# A nanobody on a DUF6377 domain, side chain by side chain

## The two chains and the site

The target is a DUF6377 domain-containing protein from Bacteroides ovatus, and the chain used here may be only one domain of it. The binder is a nanobody, a single antibody domain that reaches its target mainly through three loops.

Target sequence: MFEEVNQLDNFVLVGQQKLENKQYDSLSSMIHNLNSDFNRKSAFADFDRTFLSLFPTFVENFNSLLQPNDKFALENKDALNSTLRIFALIRLGITESEQISEILGYSVNTVYNYRVRTRNKAVDPANFEKNIRKIGL

Starting nanobody: QVQLVESGGGLVQAGGSLRLSCAASGSITNILFVGWYRQAPGKQRELVATIFDSGSIKYADSVKGRFTISRDNAKNTVYLQMNSLKPEDTAVYYCRHLLAGRYNLEDYWGQGTQVTVSS

In silico complex, binder last:
Amino acid sequence: MFEEVNQLDNFVLVGQQKLENKQYDSLSSMIHNLNSDFNRKSAFADFDRTFLSLFPTFVENFNSLLQPNDKFALENKDALNSTLRIFALIRLGITESEQISEILGYSVNTVYNYRVRTRNKAVDPANFEKNIRKIGL
Amino acid sequence: QVQLVESGGGLVQAGGSLRLSCAASGSITNILFVGWYRQAPGKQRELVATIFDSGSIKYADSVKGRFTISRDNAKNTVYLQMNSLKPEDTAVYYCRHLLAGRYNLEDYWGQGTQVTVSS
Repeated sequence: MFEEVNQLDNFVLVGQQKLENKQYDSLSSMIHNLNSDFNRKSAFADFDRTFLSLFPTFVENFNSLLQPNDKFALENKDALNSTLRIFALIRLGITESEQISEILGYSVNTVYNYRVRTRNKAVDPANFEKNIRKIGL
Repeated sequence: QVQLVESGGGLVQAGGSLRLSCAASGSITNILFVGWYRQAPGKQRELVATIFDSGSIKYADSVKGRFTISRDNAKNTVYLQMNSLKPEDTAVYYCRHLLAGRYNLEDYWGQGTQVTVSS
């Protein structure tokens, strides 16, 4: 709980853009909802919608960091998939696999494996997550 | 805005060499990477060579030892020296610059230059 909020605060300064206090509170509330929500499917929809309203080009920019053959094709423009949710949290400054695991309800191994597999698809694997954090609002 | 113009493509016999150039116009700041891609008929576009912001370089396995990417920052130009060309290298070659803009990543592509390697 407090760790997720503290990491989001630290993230506000990264990427040369700053969330307004209302946007920060909304994202922090959605993350808390994910972490504790018995009804997690509904909470994913709320998180995805809120995140994509703040980062409308996230998927396009995410794909620009990947090799051409490895780009994500989403069936629903308004929903993130499991991999993209992990990297949405990383974009927001929540970078520890254990925290991401707790928030999303994935196993720690699943989070780690998605991060490694996706990084290996990047044009620049060594800086992939650093470059994810440069995707703007 | 940035515009990229490729040149140096053409017809060459197998075993020959070509040098591609990609001149960038406009403001070039905050480069994440620059590079060359190619697309053969009926195939997906693939990475050929890239220079990262750190200066390190990555090549596709199929071109290692034959192709060399380089950059002249004074001319805002990226080069691809292609030696020991094979018919399999026949493709349209595209220059790419990915920049970190103020609000978004900015992904620029050239129009492409044809390279045809005859046997």

Both chains are numbered sequentially, so the nanobody's numbers do not follow an antibody scheme. Every structure and every outcome below is computed, and none of it should be taken as a laboratory result.

The site combines helix residues of the target (Asn61, Ser64, Leu65, Lys130, Asn131, Lys134) with loop residues around Thr57, Pro68, Val123, Asp124 and Ile135. In the starting model, the nanobody's third loop does much of the work. Its Leu105 rests against the target's Asn61, Leu65, Lys134 and Ile135, and its backbone hydrogen-bonds to Asn61. Nearby, the binder's Arg96 hydrogen-bonds to the backbone of the target's Ser64, Leu98 touches Ser64, Asn104 hydrogen-bonds to Thr57, and Tyr103 pairs backbone to backbone with Gly136.

The first loop places Leu32 against the target's Asn131 and Lys134, and Phe33 against Val123. The second loop sets Phe52 on Val123 and Asp124. From the framework, Tyr37 meets Pro68 and Gln44 meets Asn69.

## The third loop, facing Asn61 and Ser64

Round 1 makes two replacements in the starting design: arginine 96 to lysine and leucine 105 to aspartate. Together they are predicted to impair binding severely, and the current lead stays as it was. The model no longer settles on a reliable placement, so the old contacts of Arg96 with the target's Ser64 and of Leu105 with its largely nonpolar surroundings cannot be counted on. A charged aspartate probably suits that pocket poorly, but the pair alone does not show which change matters.

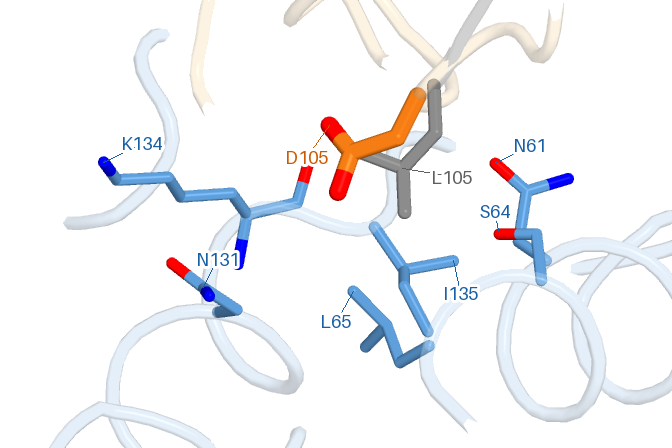
Leucine 105 to aspartate, laid onto the earlier design's pose, with the old side chain gray, the new one orange and target residues including Asn61, Leu65, Lys134 and Ile135 blue. Only one of the repeated predictions is pictured each time, with dashes for its possible hydrogen bonds; the text follows the consensus of the predictions, so the two can differ.

Round 2 tests arginine 96 to lysine alone. Predicted binding is again far worse, and the lead is kept. This replacement is therefore harmful by itself. Lysine keeps the positive charge, so charge is evidently not enough; arginine's larger, differently shaped polar end may be what serves the backbone of the target's Ser64.

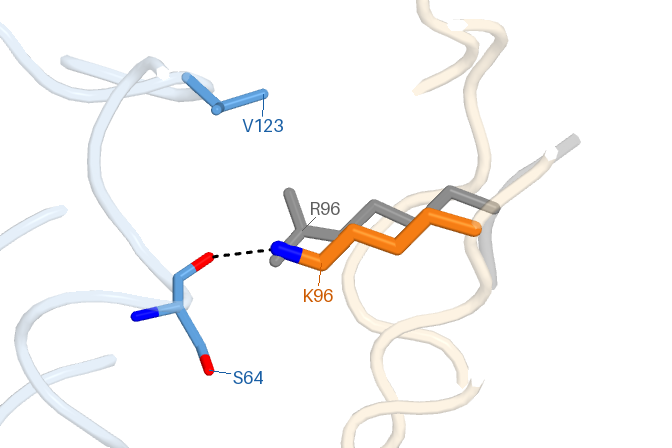
Arginine 96 to lysine, with the target's Ser64 and Val123.

Round 3 combines leucine 98 to alanine with arginine 102 to isoleucine. The double variant is far inferior by the score and is set aside. Leu98 touches the target's Ser64 in the lead, while Arg102 has no steady contact there. Alanine offers less nonpolar surface, which may contribute, but the two effects cannot be separated.

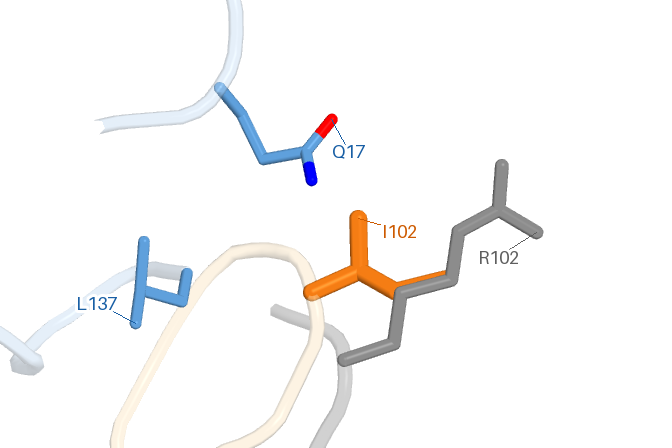
Arginine 102 to isoleucine, with the target's Gln17 and Leu137.

Round 4 returns to the lead and changes leucine 105 to valine. Predicted affinity is much lower, so leucine stays. Valine is also nonpolar, only smaller, which suggests that greasy character alone does not satisfy the space between the target's Asn61, Leu65, Lys134 and Ile135.

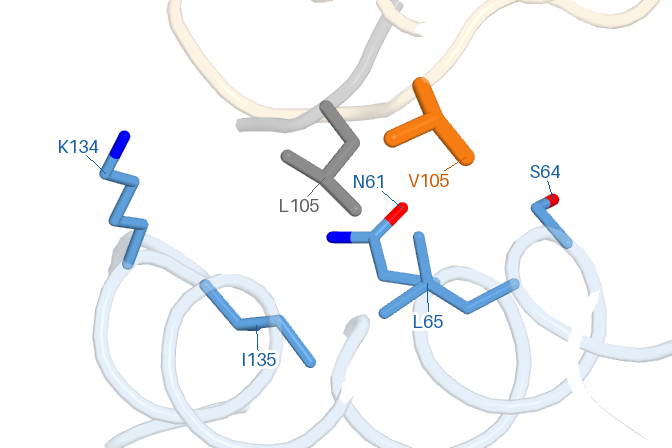
Leucine 105 to valine, with the target's Asn61, Ser64, Leu65, Lys134 and Ile135.

## The second loop, beside Val123

Round 5 replaces threonine 50 with alanine. Predicted binding is essentially unchanged, and the lead is not updated. Thr50 makes only light contact with the target's Val123, and Ala50 makes none that lasts, so little is lost. Elsewhere, the binder's Gln44 gains a hydrogen bond to the target's Asn69, and Lys58 gains one to the backbone of Val123, yet neither shows up as a better ranking.

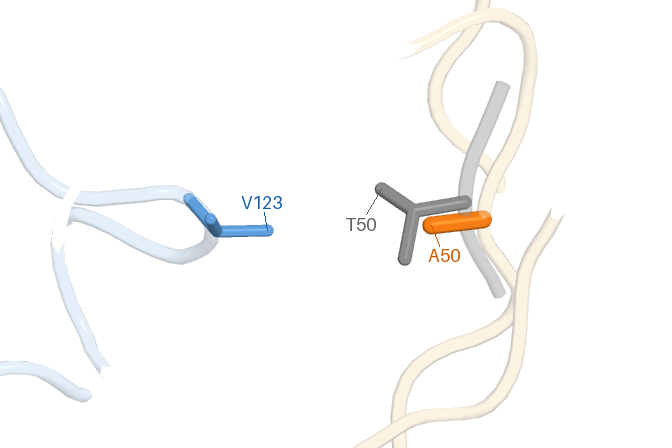
Threonine 50 to alanine, with the target's Val123.

## The third loop, at position 105 and its neighbors

Round 6 changes leucine 105 to lysine. This is predicted to be very harmful, and the lead stands. The model offers no dependable placement for the variant. Lysine is long enough to span the space but carries a positive charge, probably a poor match for the target's Leu65 and Ile135 and for the like-charged Lys134.

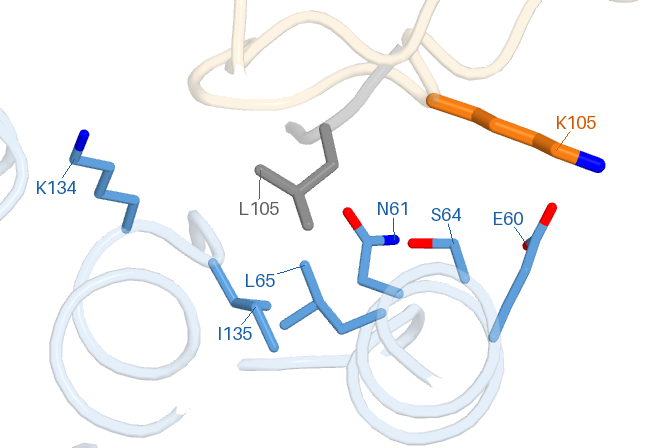
Leucine 105 to lysine, laid onto the earlier design's pose, with target residues including Glu60, Asn61, Leu65 and Lys134.

Round 7 pairs arginine 96 to glutamate with tyrosine 103 to histidine. Predicted binding is greatly reduced, and neither replacement is kept. Arg96 normally reaches the backbone of the target's Ser64, and Tyr103 pairs with Gly136 through its backbone; neither contact can be trusted here. Glutamate reverses the charge at 96, a plausible source of trouble, but the share owed to histidine is unknown.

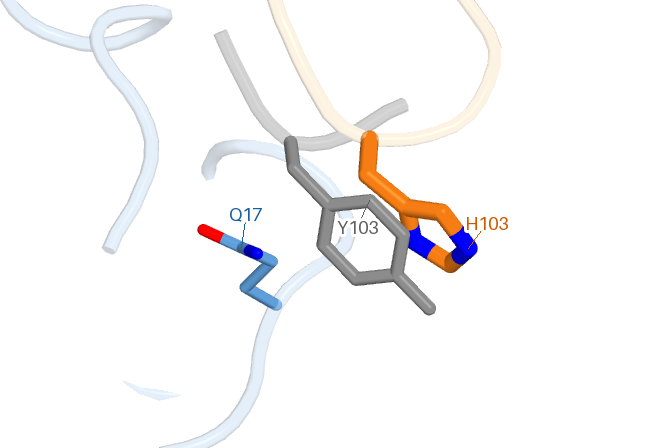
Tyrosine 103 to histidine, laid onto the earlier design's pose, with the target's Gln17.

Round 8 tries leucine 105 to asparagine. The variant is far inferior by the score, and leucine remains in the lead. Asparagine is uncharged, so charge cannot be the only problem at this position. Its polar side chain likely gives up the nonpolar contact that leucine has with the target's Leu65 and Ile135.

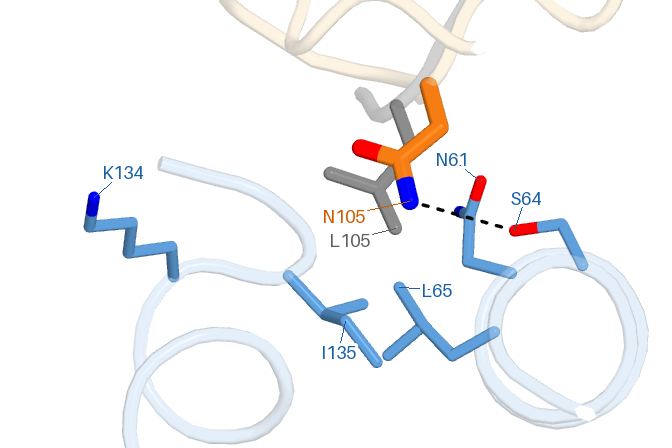
Leucine 105 to asparagine, with the target's Asn61, Ser64, Leu65, Lys134 and Ile135.

Round 9 cuts the same side chain back, leucine 105 to alanine. Predicted affinity falls steeply, and the lead is unchanged. Alanine is nonpolar but very small, so it probably leaves much of the surface between the target's Asn61 and Ile135 uncovered, in line with the result for valine.

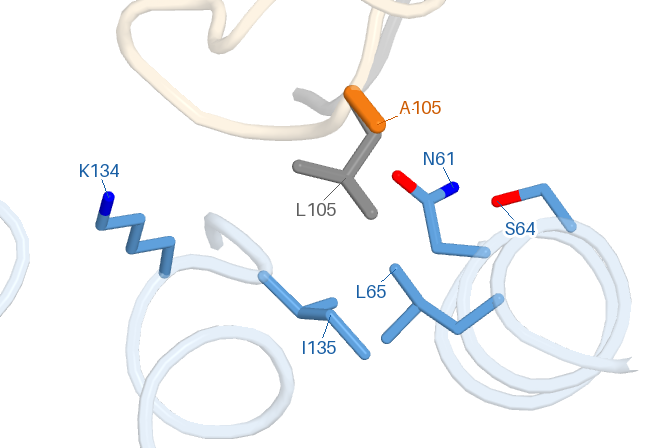
Leucine 105 to alanine, laid onto the earlier design's pose, with the target's Asn61, Ser64, Leu65, Lys134 and Ile135.

## The first loop, beside Asn131 and Lys134

Round 10 moves to leucine 32 and replaces it with glutamate. Binding is predicted to be severely impaired, so Leu32 is retained. An acidic side chain near the target's Lys134 might look attractive on charge alone, but the model finds no trustworthy arrangement. Losing leucine's nonpolar surface may cost more than the charge returns.

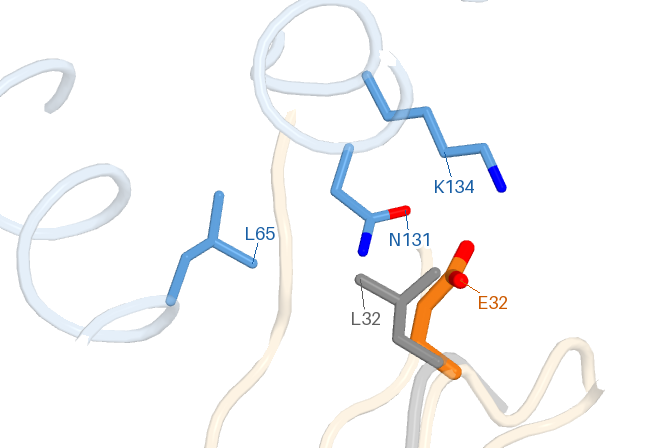
Leucine 32 to glutamate, laid onto the earlier design's pose, with the target's Leu65, Asn131 and Lys134.

## The third loop, from Thr57 to Ile135

Round 11 changes leucine 105 to tyrosine. Predicted binding is much worse, and the lead is kept. Tyrosine is large and aromatic, so size alone does not rescue this position. Its polar hydroxyl may be unwelcome beside the target's nonpolar residues, although the contacts do not establish this.

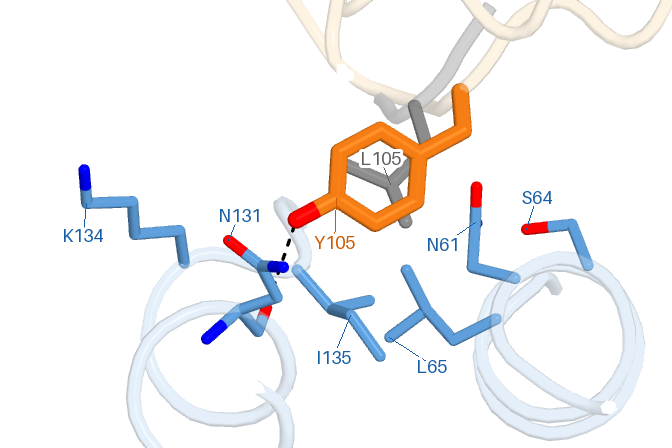
Leucine 105 to tyrosine, with target residues including Asn61, Leu65, Lys134 and Ile135.

Round 12 makes two neighboring replacements, asparagine 104 to threonine and leucine 105 to phenylalanine. Together they are predicted to improve binding, and both are carried forward in a new lead. Phe105 keeps all of leucine's contacts: the backbone hydrogen bond to the target's Asn61 and the packing against Asn61, Leu65, Lys134 and Ile135. Thr104 keeps the hydrogen bond to Thr57, adds one to Asn61 and rests against Thr57.

The binder's Gln44 also gains a hydrogen bond to the target's Asn69, while Leu32 loses its contact with Asn131 and Tyr103 its backbone pairing with Gly136. The added contacts at 104 may help, but neither replacement is tested alone, so the gain belongs to the pair.

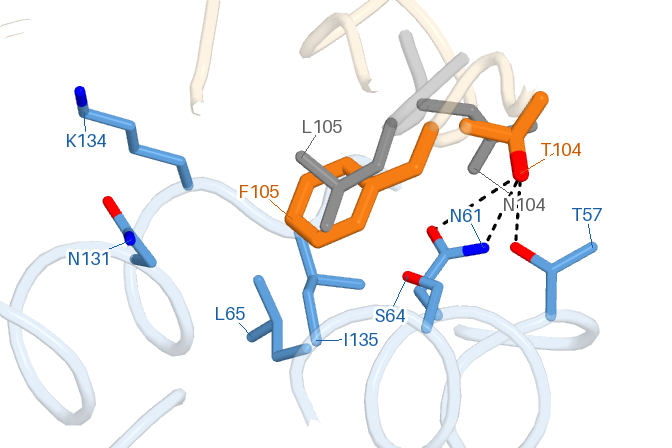
Asparagine 104 to threonine and leucine 105 to phenylalanine, with target residues including Thr57, Asn61, Leu65 and Ile135.

Round 13 starts from that lead and combines leucine 98 to isoleucine with phenylalanine 105 to tryptophan. Predicted affinity is far lower, and both positions keep their previous residues. Tryptophan may be too bulky for the space phenylalanine fills, but isoleucine changes the neighboring contact with the target's Ser64 at the same time, so the cause stays open.

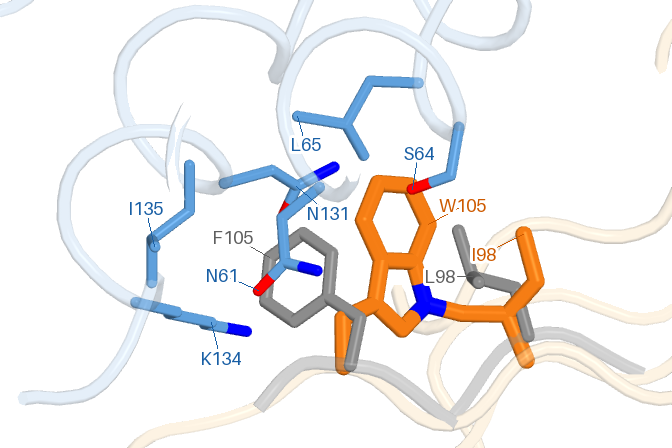
Leucine 98 to isoleucine and phenylalanine 105 to tryptophan, laid onto the earlier design's pose, with target residues including Asn61, Ser64, Leu65 and Ile135.

## The second and first loops, around Val123 and Lys134

Round 14 replaces lysine 58 with arginine. The variant is superior by the score and becomes the current lead. Lys58 only grazes the target's Gln67, Ala122, Val123 and Pro125, whereas the side chain of Arg58 hydrogen-bonds to the backbone of Ala122 and Val123. Arginine's greater capacity for hydrogen bonding probably suits this exposed backbone. The binder's Phe33 also gains contact with the target's Leu65, and Leu47 with Val123.

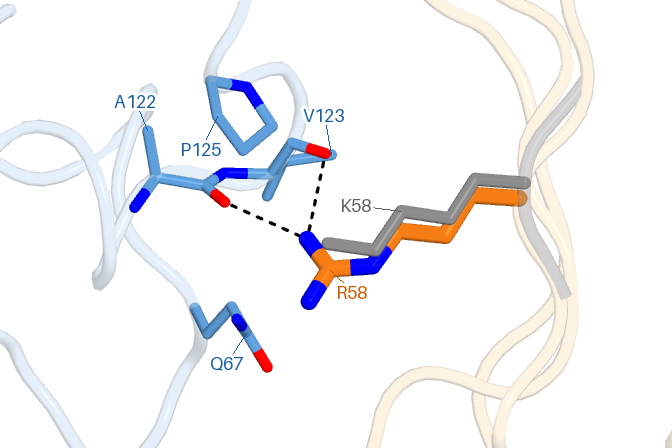
Lysine 58 to arginine, with the target's Gln67, Ala122, Val123 and Pro125.

Round 15 revisits the first loop with leucine 32 to glutamine. Predicted binding is sharply reduced, and Leu32 stays. In this lead, leucine has only slight contact with the target's Leu65, Asn131 and Lys134, so those contacts do not explain so large a loss. Still, glutamine and glutamate both fare badly here, which hints that a nonpolar side chain is needed.

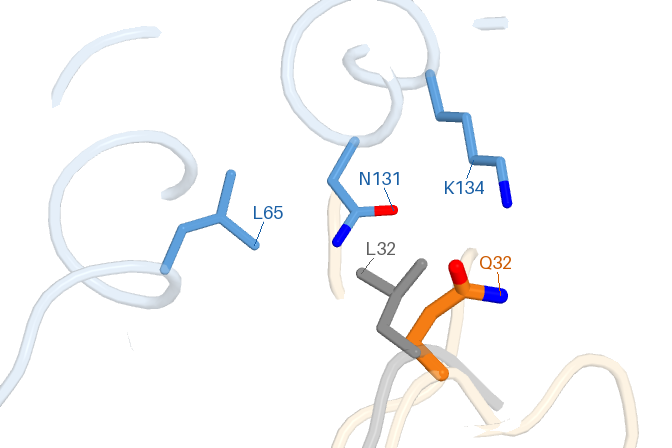
Leucine 32 to glutamine, laid onto the earlier design's pose, with the target's Leu65, Asn131 and Lys134.

Round 16 changes phenylalanine 52 to asparagine. Predicted binding is improved, and the replacement joins the lead. Phe52 lies against the target's Val123 and Asp124; Asn52 gives up Val123 but hydrogen-bonds to Asp124, probably a better match for a charged, polar residue.

Next to it, the binder's Asp53 gains a hydrogen bond to the target's Asn127 and a salt bridge with Lys130, and Arg58 gains contact with Pro125. In exchange, Phe33 loses Leu65 and Gln44 loses its packing against Asn69.

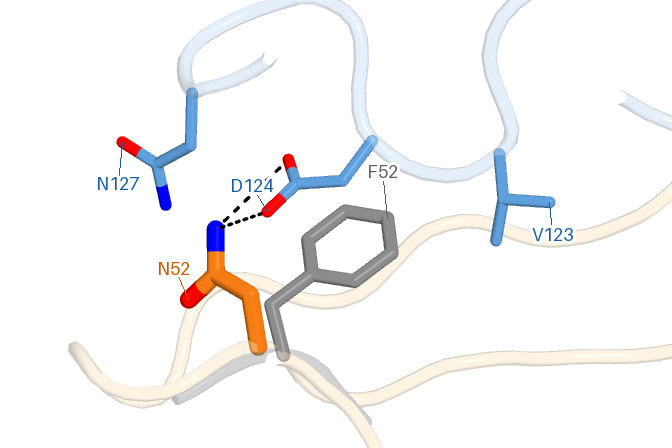
Phenylalanine 52 to asparagine, with the target's Val123, Asp124 and Asn127.

Round 17 tests asparagine 52 to arginine. It is predicted to be strongly harmful, and asparagine is kept. Arg52 still touches the target's Asp124 and hydrogen-bonds to the backbone of Val123, but the hydrogen bond to Asp124 is gone, as is the one between the binder's Asp53 and Asn127. Those losses may contribute, though they hardly seem enough to account for the size of the drop.

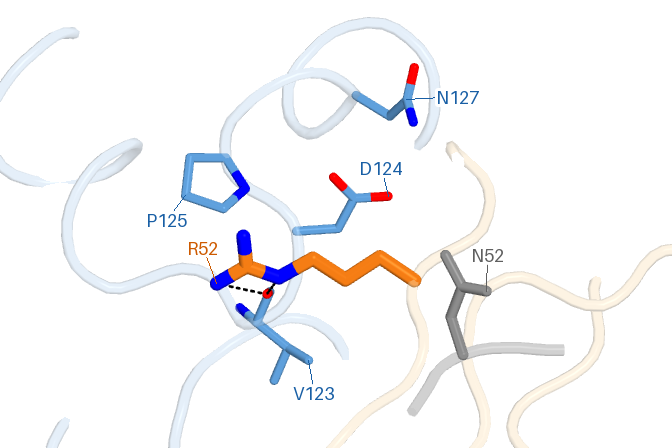
Asparagine 52 to arginine, with the target's Val123, Asp124, Pro125 and Asn127.

## The best design

That is the last round, and the best design overall is the lead from round 16. It carries four replacements relative to the start: phenylalanine 52 to asparagine, lysine 58 to arginine, asparagine 104 to threonine and leucine 105 to phenylalanine. Its predicted binding is far better than that of the starting nanobody.

Best design: QVQLVESGGGLVQAGGSLRLSCAASGSITNILFVGWYRQAPGKQRELVATINDSGSIRYADSVKGRFTISRDNAKNTVYLQMNSLKPEDTAVYYCRHLLAGRYTFEDYWGQGTQVTVSS

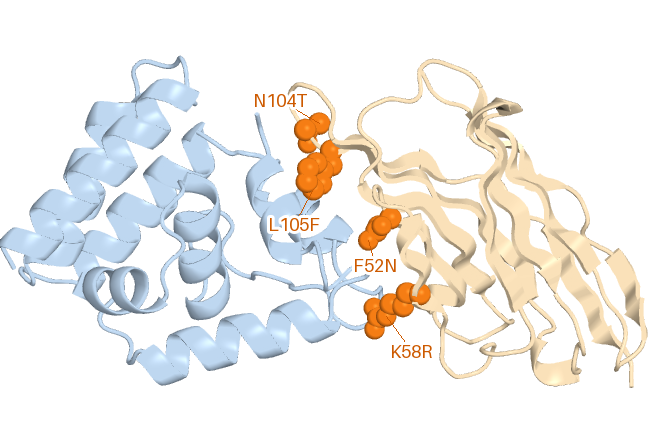
The whole final complex, with the target pale blue, the binder pale orange and the side chains that differ from the start shown as orange spheres.

## What this target wants from a binder

The predictions favor a large, purely nonpolar side chain at binder position 105, set among the target's Asn61, Leu65, Lys134 and Ile135. Leucine serves, and phenylalanine appears in the improved lead alongside Thr104. Small, polar or charged residues are best avoided there, and so is tyrosine; tryptophan fails only in company with isoleucine 98, so its case is less certain. Threonine at 104 is favored as phenylalanine's partner, where it reaches the target's Thr57 and Asn61.

Position 96 calls for arginine, facing the backbone of the target's Ser64, and even lysine is a poor substitute. Leucine is the safer choice at 98, although its alternatives are only tested in combination. Position 32 favors leucine over glutamate or glutamine, for reasons the contacts only partly show.

Around the target's Val123 and Asp124, the need shifts toward hydrogen bonding. Arginine at 58 suits the exposed backbone of Ala122 and Val123, and asparagine at 52 suits Asp124 better than phenylalanine or arginine does. Keeping Asp53 within reach of the target's Asn127 and Lys130 looks worthwhile, though that residue is never varied. Position 50 appears tolerant, at least of alanine in the starting design.